User: The target is a bacterial HicA family toxin from a type II toxin-antitoxin system: MKREKLLAKARNNPKGLRFADLCKLAEDYGFRFRRQEGSHRIFRRDGVPRRLNFQPGRNGMAKEYQVHQLLELIDEYGEEG

The starting design is an 86-residue minibinder: LLSRRERLMRRIYRAVRRVARRFDENSPADRRVVREFFRELDEMERNYDDYFGGDDGDFDFNDEDLQDIVQFFVEKLERKLRRANQ

Backbone model:
């Protein structure tokens, strides 16, 4: 799925985003995977002072607040690093 | 007595209220932002499991996770208020 469509999906239906899609969306917008600590996946993006710390939600879904965390950073720091 | 859900939600509401007190009450834009933000928190509380739940049991947040969650909502409101005042 193209990154613009995935971003629109996350904005329109954050409750319906799968965990793998959340991680892909982060990478599509410049957040690079740094390490995994147990079930937590850590991402950072150059020029963004906040890390992302993702953990799977229920039934392979993203936790909705983590979707919102990513969307806020994309909105604040731009769609390309 | 307080459930894990109640403790998290109380921490979020308390921290957000502290931020909201700093807005200019003469600004209708600020009042609207704050009102809408509290509606968003109320919807989140009604749908707690969608926002915070996981497969591995009732509660999977450590203290660092709780601090990150509370800080996220504080910063979100602060950004909305900054935008409303530009």
């Amino acid at each position: 799925m193209k990154r613009e469509k995935l971003l629109a999906k996350a904005r329109n239906n954050p409750k319906g985003l799968r965990f793998a899609d959340l991680c892909k969306l982060a990478e599509d917008y410049g957040f690079r995977f740094r390490r995994q600590e147990g079930s937590h996946r850590i991402f950072r993006r150059d020029g963004v002072p906040r890390r992302l710390n993702f953990q799977p939600g229920r039934n392979g879904m993203a936790k909705e607040y983590q979707v919102h965390q990513l969307l806020e950073l994309i909105d604040e720091y731009g769609e390309e690093g | 007595l307080l459930s894990r859900r109640e403790r998290l939600m109380r921490r979020i509401y308390r921290a957000v209220r502290r931020v909201a007190r700093r807005f200019d009450e003469n600004s209708p834009a600020d009042r609207r932002v704050v009102r809408e933000f509290f509606r968003e928190l109320d919807e989140m509380e009604r749908n707690y499991d969608d926002y915070f739940g996981g497969d591995d049991g009732d509660f999977d947040f450590n203290d660092e996770d709780l601090q990150d969650i509370v800080q996220f909502f504080v910063e979100k409101l602060e950004r909305k208020l900054r935008r409303a005042n530009q």

Where do they meet?

Model: The binder's second and third helices and their connecting loop lie against a helical stretch of the target that includes Tyr65, His68, Gln69 and Glu72. Nearby, the target's Lys15, Arg50, Arg51, Arg58 and Lys63 pair with acidic binder residues. Every structure and binding outcome here is computed, not measured.

User: What happens with E43V and G54S in the binder?

Model: Glu43, in helix 2, forms a salt bridge with target Lys15, while loop residue Gly54 grazes target residues 56 to 58. Predicted binding is essentially unchanged, so the starting design stays. Val43 loses the bridge, but binder Asp50 takes it over and Ser54 hydrogen-bonds to target Arg58, which may compensate.

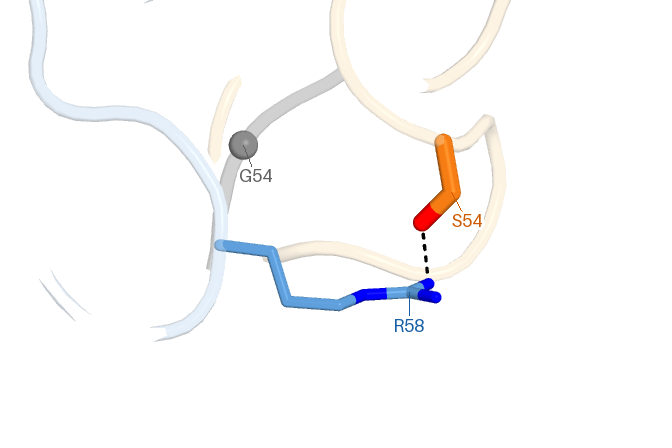
G54S beside target Arg58, with the old residue gray, the new one orange and the target blue. Here and below, any dashes link polar atoms that lie close in one sampled model; a bond that most other predictions lack is treated as absent in the text.

User: And Y51M with Q71E?

Model: Tyr51, in helix 2, rests against target Glu64 and Tyr65, hydrogen-bonding to the former; Gln71, in helix 3, skims target Arg50. The modelled interaction gets stronger, and this mutant becomes the current lead. Met51 keeps the packing and makes backbone hydrogen bonds with both partners, while Glu71 remains peripheral. Flexible methionine may let the backbones settle together, though neither substitution is tested alone.

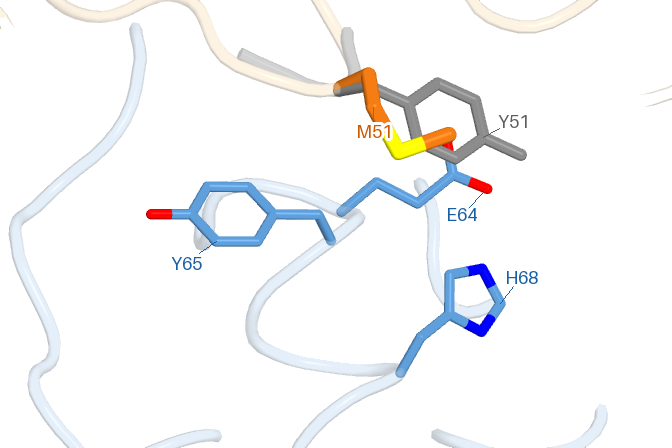
Y51M with target Glu64, Tyr65 and His68.

User: What about G53N and E71A?

Model: Loop residue Gly53 lightly touches target Gly57, Arg58 and Lys63, and Glu71 hardly reaches target Arg50. The pair is predicted to diminish binding and is dropped. Neither new residue makes much contact, and binder residues 50 and 51 lose their backbone bonds to target Glu64. Perhaps the loop needs glycine's flexibility.

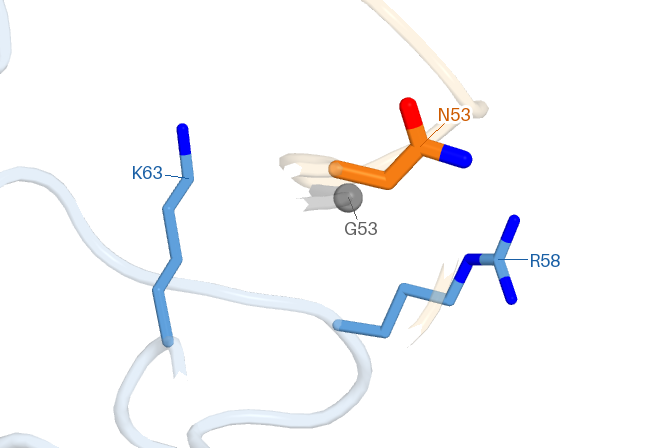
G53N near target Arg58 and Lys63.

User: How does M51Y with D68L fare?

Model: Met51 holds target Glu64 and Tyr65, and Asp68, in helix 3, pairs with target Arg51. The modelled interaction gets far weaker, so the current lead stands. No reliable pose emerges, leaving the loss of Asp68's charge only a possible cause.

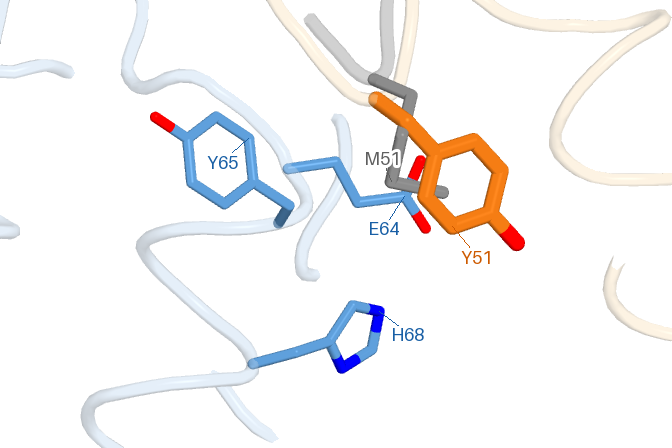
M51Y with target Glu64, Tyr65 and His68.

User: What do D50S and E75F do?

Model: Asp50 bridges to target Arg58 and shares a backbone bond with target Glu64; Glu75, in helix 3, bridges to target Arg50. Together the substitutions are predicted to boost binding, and both are kept. Ser50 hydrogen-bonds to target Glu64, and Phe75 spreads across target Arg50, Glu72, Leu73, Glu76 and Tyr77. Binder Arg79 and Arg82 also gain contacts with target Glu76. The ring plausibly covers nonpolar surface, including the carbon stems of charged side chains.

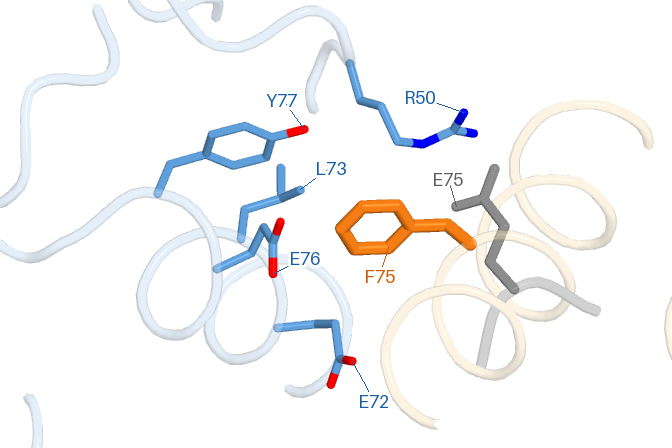
E75F among target Arg50, Glu72, Leu73, Glu76 and Tyr77.

User: And G57P with D58K?

Model: Neither loop residue has a steady partner on the target. The modelled interaction strengthens, making this the current lead. Pro57 stays clear and Lys58 only brushes target Gln55, but binder Phe59 moves from there to target Arg58, and binder Asp65 settles against target His40. The benefit may be indirect, through a reshaped loop.

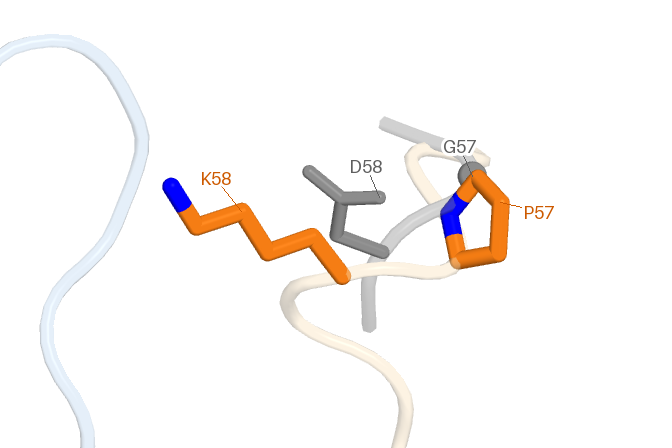
G57P and D58K in the binder's loop.

User: What follows from I69V and F72E?

Model: In helix 3, Ile69 contacts target Tyr65, and Phe72 lies across target His68, Gln69 and Glu72. Predicted binding falls sharply, and both are discarded. Val69 keeps its contact. The binder's new Glu72 bonds with target Arg50 and Gln69 but sits near the target's own Glu72, so repulsion may contribute.

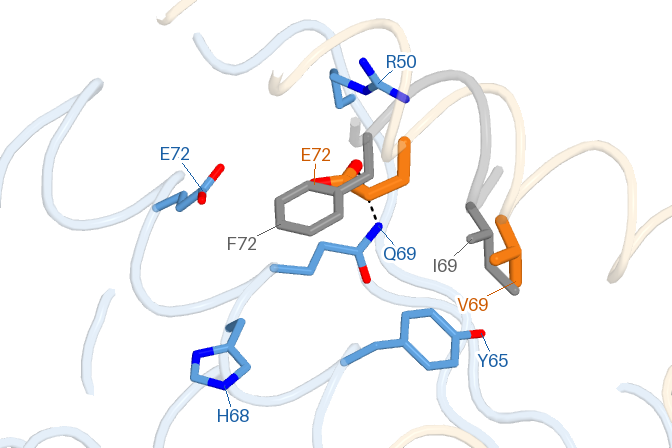
F72E and I69V with target Arg50, Tyr65, His68, Gln69 and Glu72.

User: What about F72N with R79M?

Model: Phe72 covers that same patch, while Arg79, further along helix 3, lies against target Glu72, Asp75 and Glu76, bridging to both glutamates. The modelled interaction holds level, and the current lead is retained. Asn72 hydrogen-bonds to target Arg50, Met79 contacts target Glu76, and binder Lys76 regains a bridge to target Glu72. These may offset the losses.

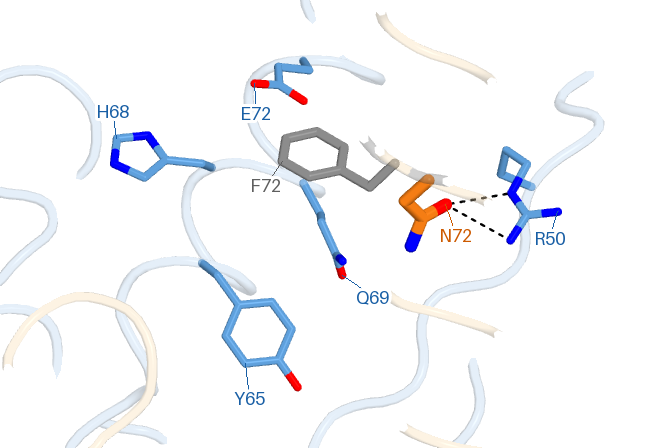
F72N with target Arg50, His68, Gln69 and Glu72.

User: And F72T with F75Y?

Model: The two phenylalanines cover the target helix from His68 to Glu76. This mutant is predicted to diminish binding greatly and is set aside. Thr72 engages only target Gln69, and Tyr75 only target Arg50. Shrinking one side chain while adding a hydroxyl to the other probably disrupts their shared packing.

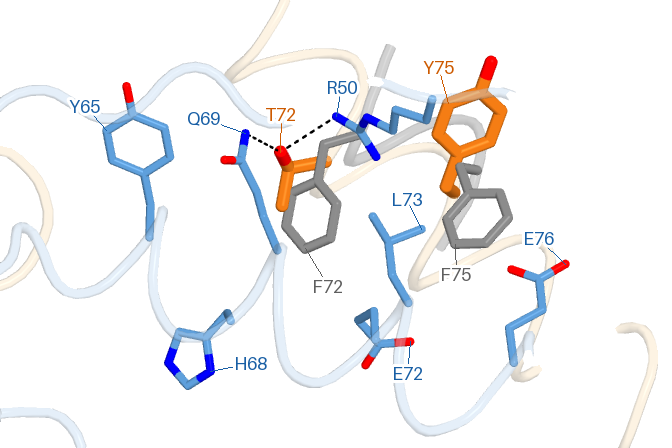
F72T and F75Y with target Arg50, Gln69, Glu72 and Leu73.

User: How about N62L and F75M?

Model: Loop residue Asn62 grazes target His40, and Phe75 contacts target Arg50, Glu72, Leu73 and Glu76. The modelled interaction becomes much weaker, so neither is kept. Leu62 rests on His40, but Met75 retains only Arg50 of those four partners, suggesting that a slender chain cannot replace the broad ring.

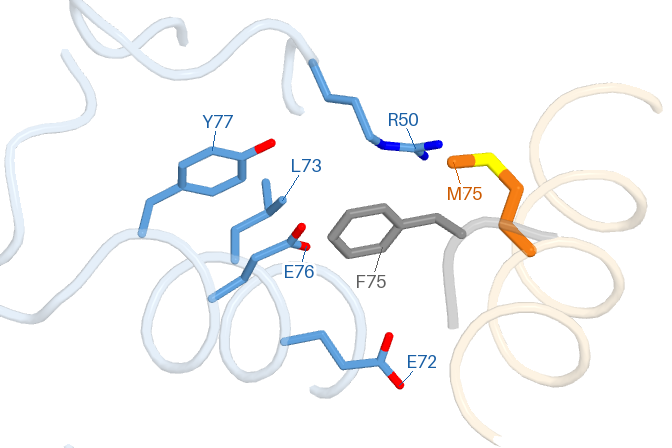
F75M with target Arg50, Glu72, Leu73, Glu76 and Tyr77.

User: What comes of D56L and E71R?

Model: Asp56, in the loop, pairs with target Arg58, while Glu71 skims target Arg50. A large drop in predicted binding rules this mutant out. Leu56 has no steady partner, Arg71 stays marginal, and the pose shifts, costing binder Ser50 and Met51 contacts. Removing two acids and adding a base likely suits these target arginines poorly.

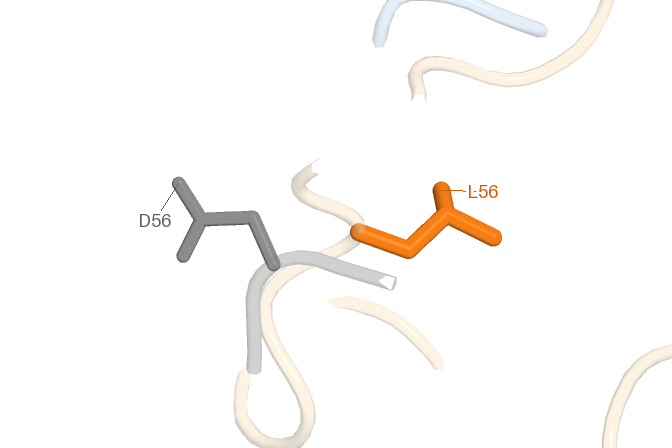
D56L in the binder's loop.

User: And M51Y with F75E?

Model: Met51 sits against target Glu64, Tyr65 and His68, and Phe75 covers the patch around target Leu73. Restoring both starting residues weakens the modelled interaction, so the current lead stays. Tyr51 preserves the contacts, whereas Glu75 offers only a bridge to target Arg50. Lost packing there is a plausible cause.

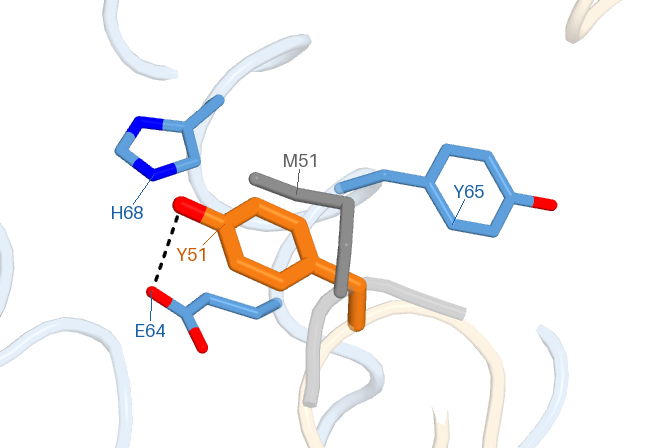
M51Y beside target Glu64, Tyr65 and His68.

User: What about R79N and R83Q?

Model: Arg79 bridges to target Glu72 and Glu76; Arg83, a helical turn later, scarcely reaches target Asp75. The pair is predicted to diminish binding and is not adopted. Gln83 hydrogen-bonds to target Glu76, but Asn79 makes little contact. Short, neutral asparagine seemingly supplies neither arginine's charge nor methionine's reach.

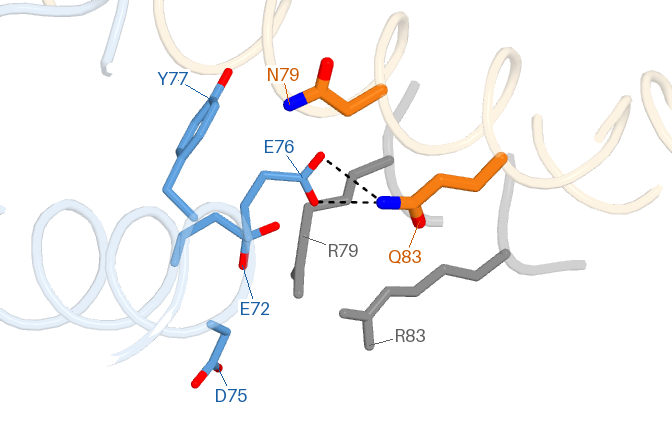
R79N and R83Q with target Glu72, Asp75, Glu76 and Tyr77.

User: How do I69M and R82E fare?

Model: Ile69 leans on target Tyr65, and Arg82, late in helix 3, pairs with target Glu76. The modelled interaction gets far weaker, and both are dropped. Met69 still reaches Tyr65, but Glu82 has no partner, and binder Phe75 and Arg79 lose some packing. The charge reversal may push this end away from the acidic patch.

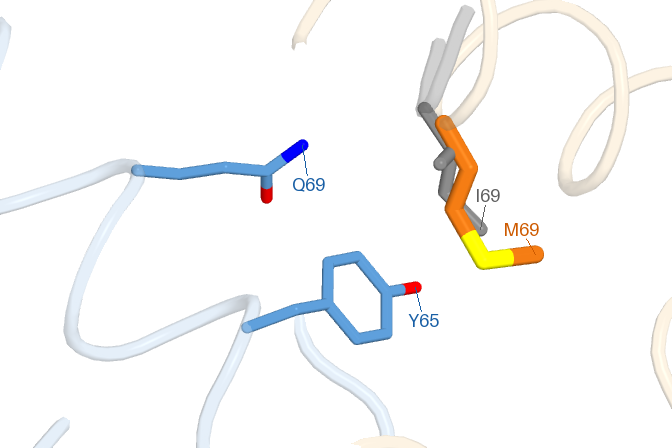
I69M near target Tyr65 and Gln69.

User: And M51Y with E64D?

Model: Met51 makes backbone bonds with target Glu64 and Tyr65. The binder's own Glu64, in helix 3, bridges to target Arg51 near target Glu37. Predicted binding weakens, leaving the current lead in place. Tyr51 keeps only the backbone bond to Tyr65, and Asp64 appears too short for the bridge; either could matter.

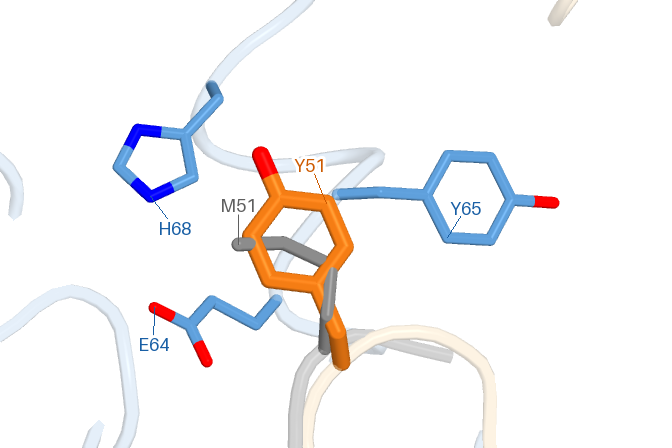
M51Y against target Glu64, Tyr65 and His68.

User: What do D65F and K76A do?

Model: In helix 3, Asp65 hydrogen-bonds to target His40 and Asn53, and Lys76 touches target Glu72. There is no appreciable change in predicted binding, and neither is carried forward. Ala76 makes little contact, while Phe65 lies against target His40, Asn53 and Gln55, perhaps trading hydrogen bonds for comparable packing.

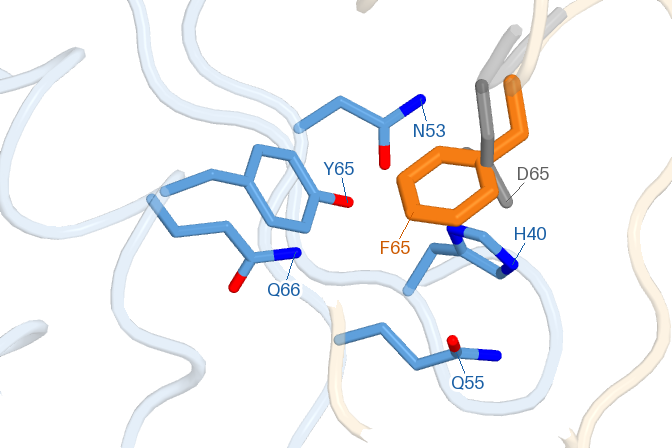
D65F with target His40, Asn53 and Gln55.

User: What about M51F and K76L?

Model: Met51 contacts target Glu64, Tyr65 and His68, and Lys76 rests on target Glu72. The modelled interaction gets weaker, so this mutant is passed over. Both replacements keep those partners. Binder Phe75 slips off target Glu72, but the contacts offer no clear explanation.

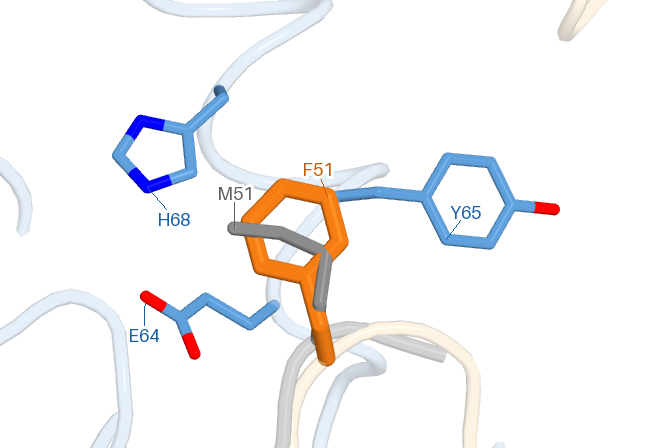
M51F with target Glu64, Tyr65 and His68.

User: And Y13K with D60G?

Model: Tyr13, in helix 1, has no steady target contact, and loop residue Asp60 brushes target Gln55. The pair is predicted to boost binding and joins the current lead. Lys13 stays off the interface, Gly60 hydrogen-bonds through its backbone to target Gln55, and binder Ser50 gains a backbone bond with target Glu64. Glycine may help the loop fit, although its effect is not isolated.

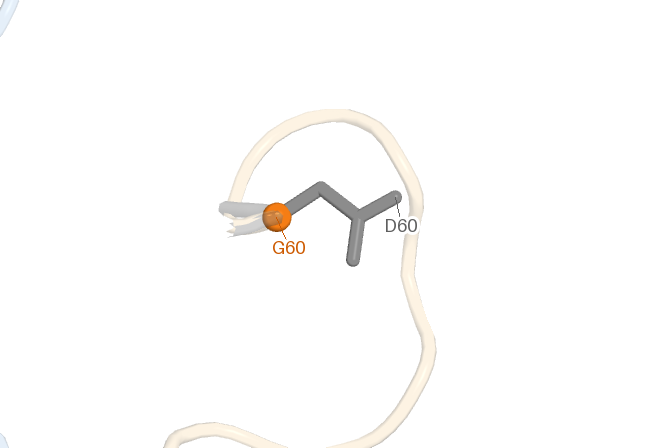
D60G in the binder's loop.

User: What happens with V16A and M51Y?

Model: Val16, in helix 1, is off the interface, while Met51 holds target Glu64, Tyr65 and His68. Predicted binding diminishes steeply, and neither is kept. Ala16 makes no steady contact; Tyr51 keeps the packing, but it and Ser50 lose their backbone bonds to target Glu64. That loss, or a loosened binder core, could be responsible.

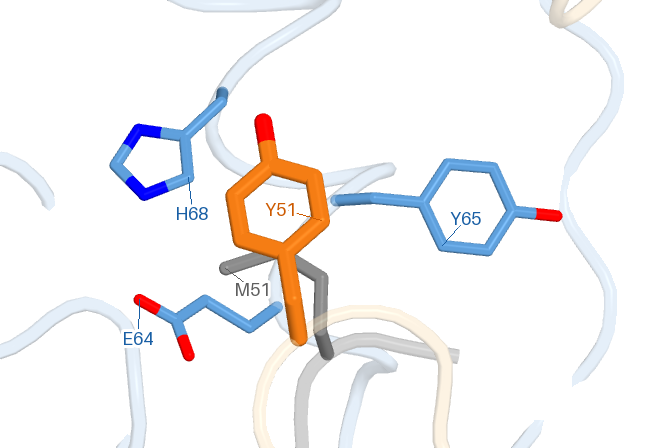
M51Y near target Glu64, Tyr65 and His68.

User: Which design is best overall?

Model: The one carrying Y13K, D50S, Y51M, G57P, D58K, D60G, Q71E and E75F, whose modelled interaction is far stronger than at the start: LLSRRERLMRRIKRAVRRVARRFDENSPADRRVVREFFRELDEMERNYDSMFGGDDPKFGFNDEDLQDIVEFFVFKLERKLRRANQ

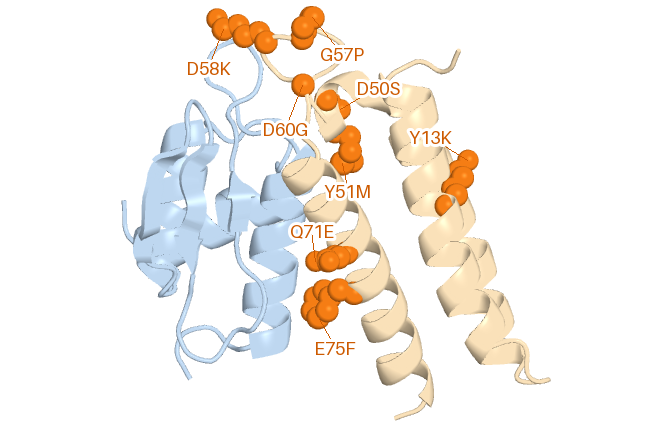
The final complex, with the target pale blue, the binder pale orange and substituted side chains as orange spheres.

User: What does this target want from a binder?

Model: The predictions favor nonpolar packing along the target helix, flanked by matching charges. Binder Met51, Phe52, Phe61 and Ile69 gather around target Tyr65, with Ser50, Met51 and Gly60 supplying backbone hydrogen bonds. Phe72 and Phe75 extend the packing, though Asn72 is tolerated alongside Met79. Acidic binder residues at 64, 65 and 68 suit the target's Arg51, His40 and Asn53, while binder arginines at 79 and 82 suit the acidic patch around target Glu76.

The predictions disfavor aromatics at binder position 51, replacing Phe75, acids at 72 or 82, and stripping acids that face target arginines. Because every mutant carries two substitutions, each single-position preference remains an inference.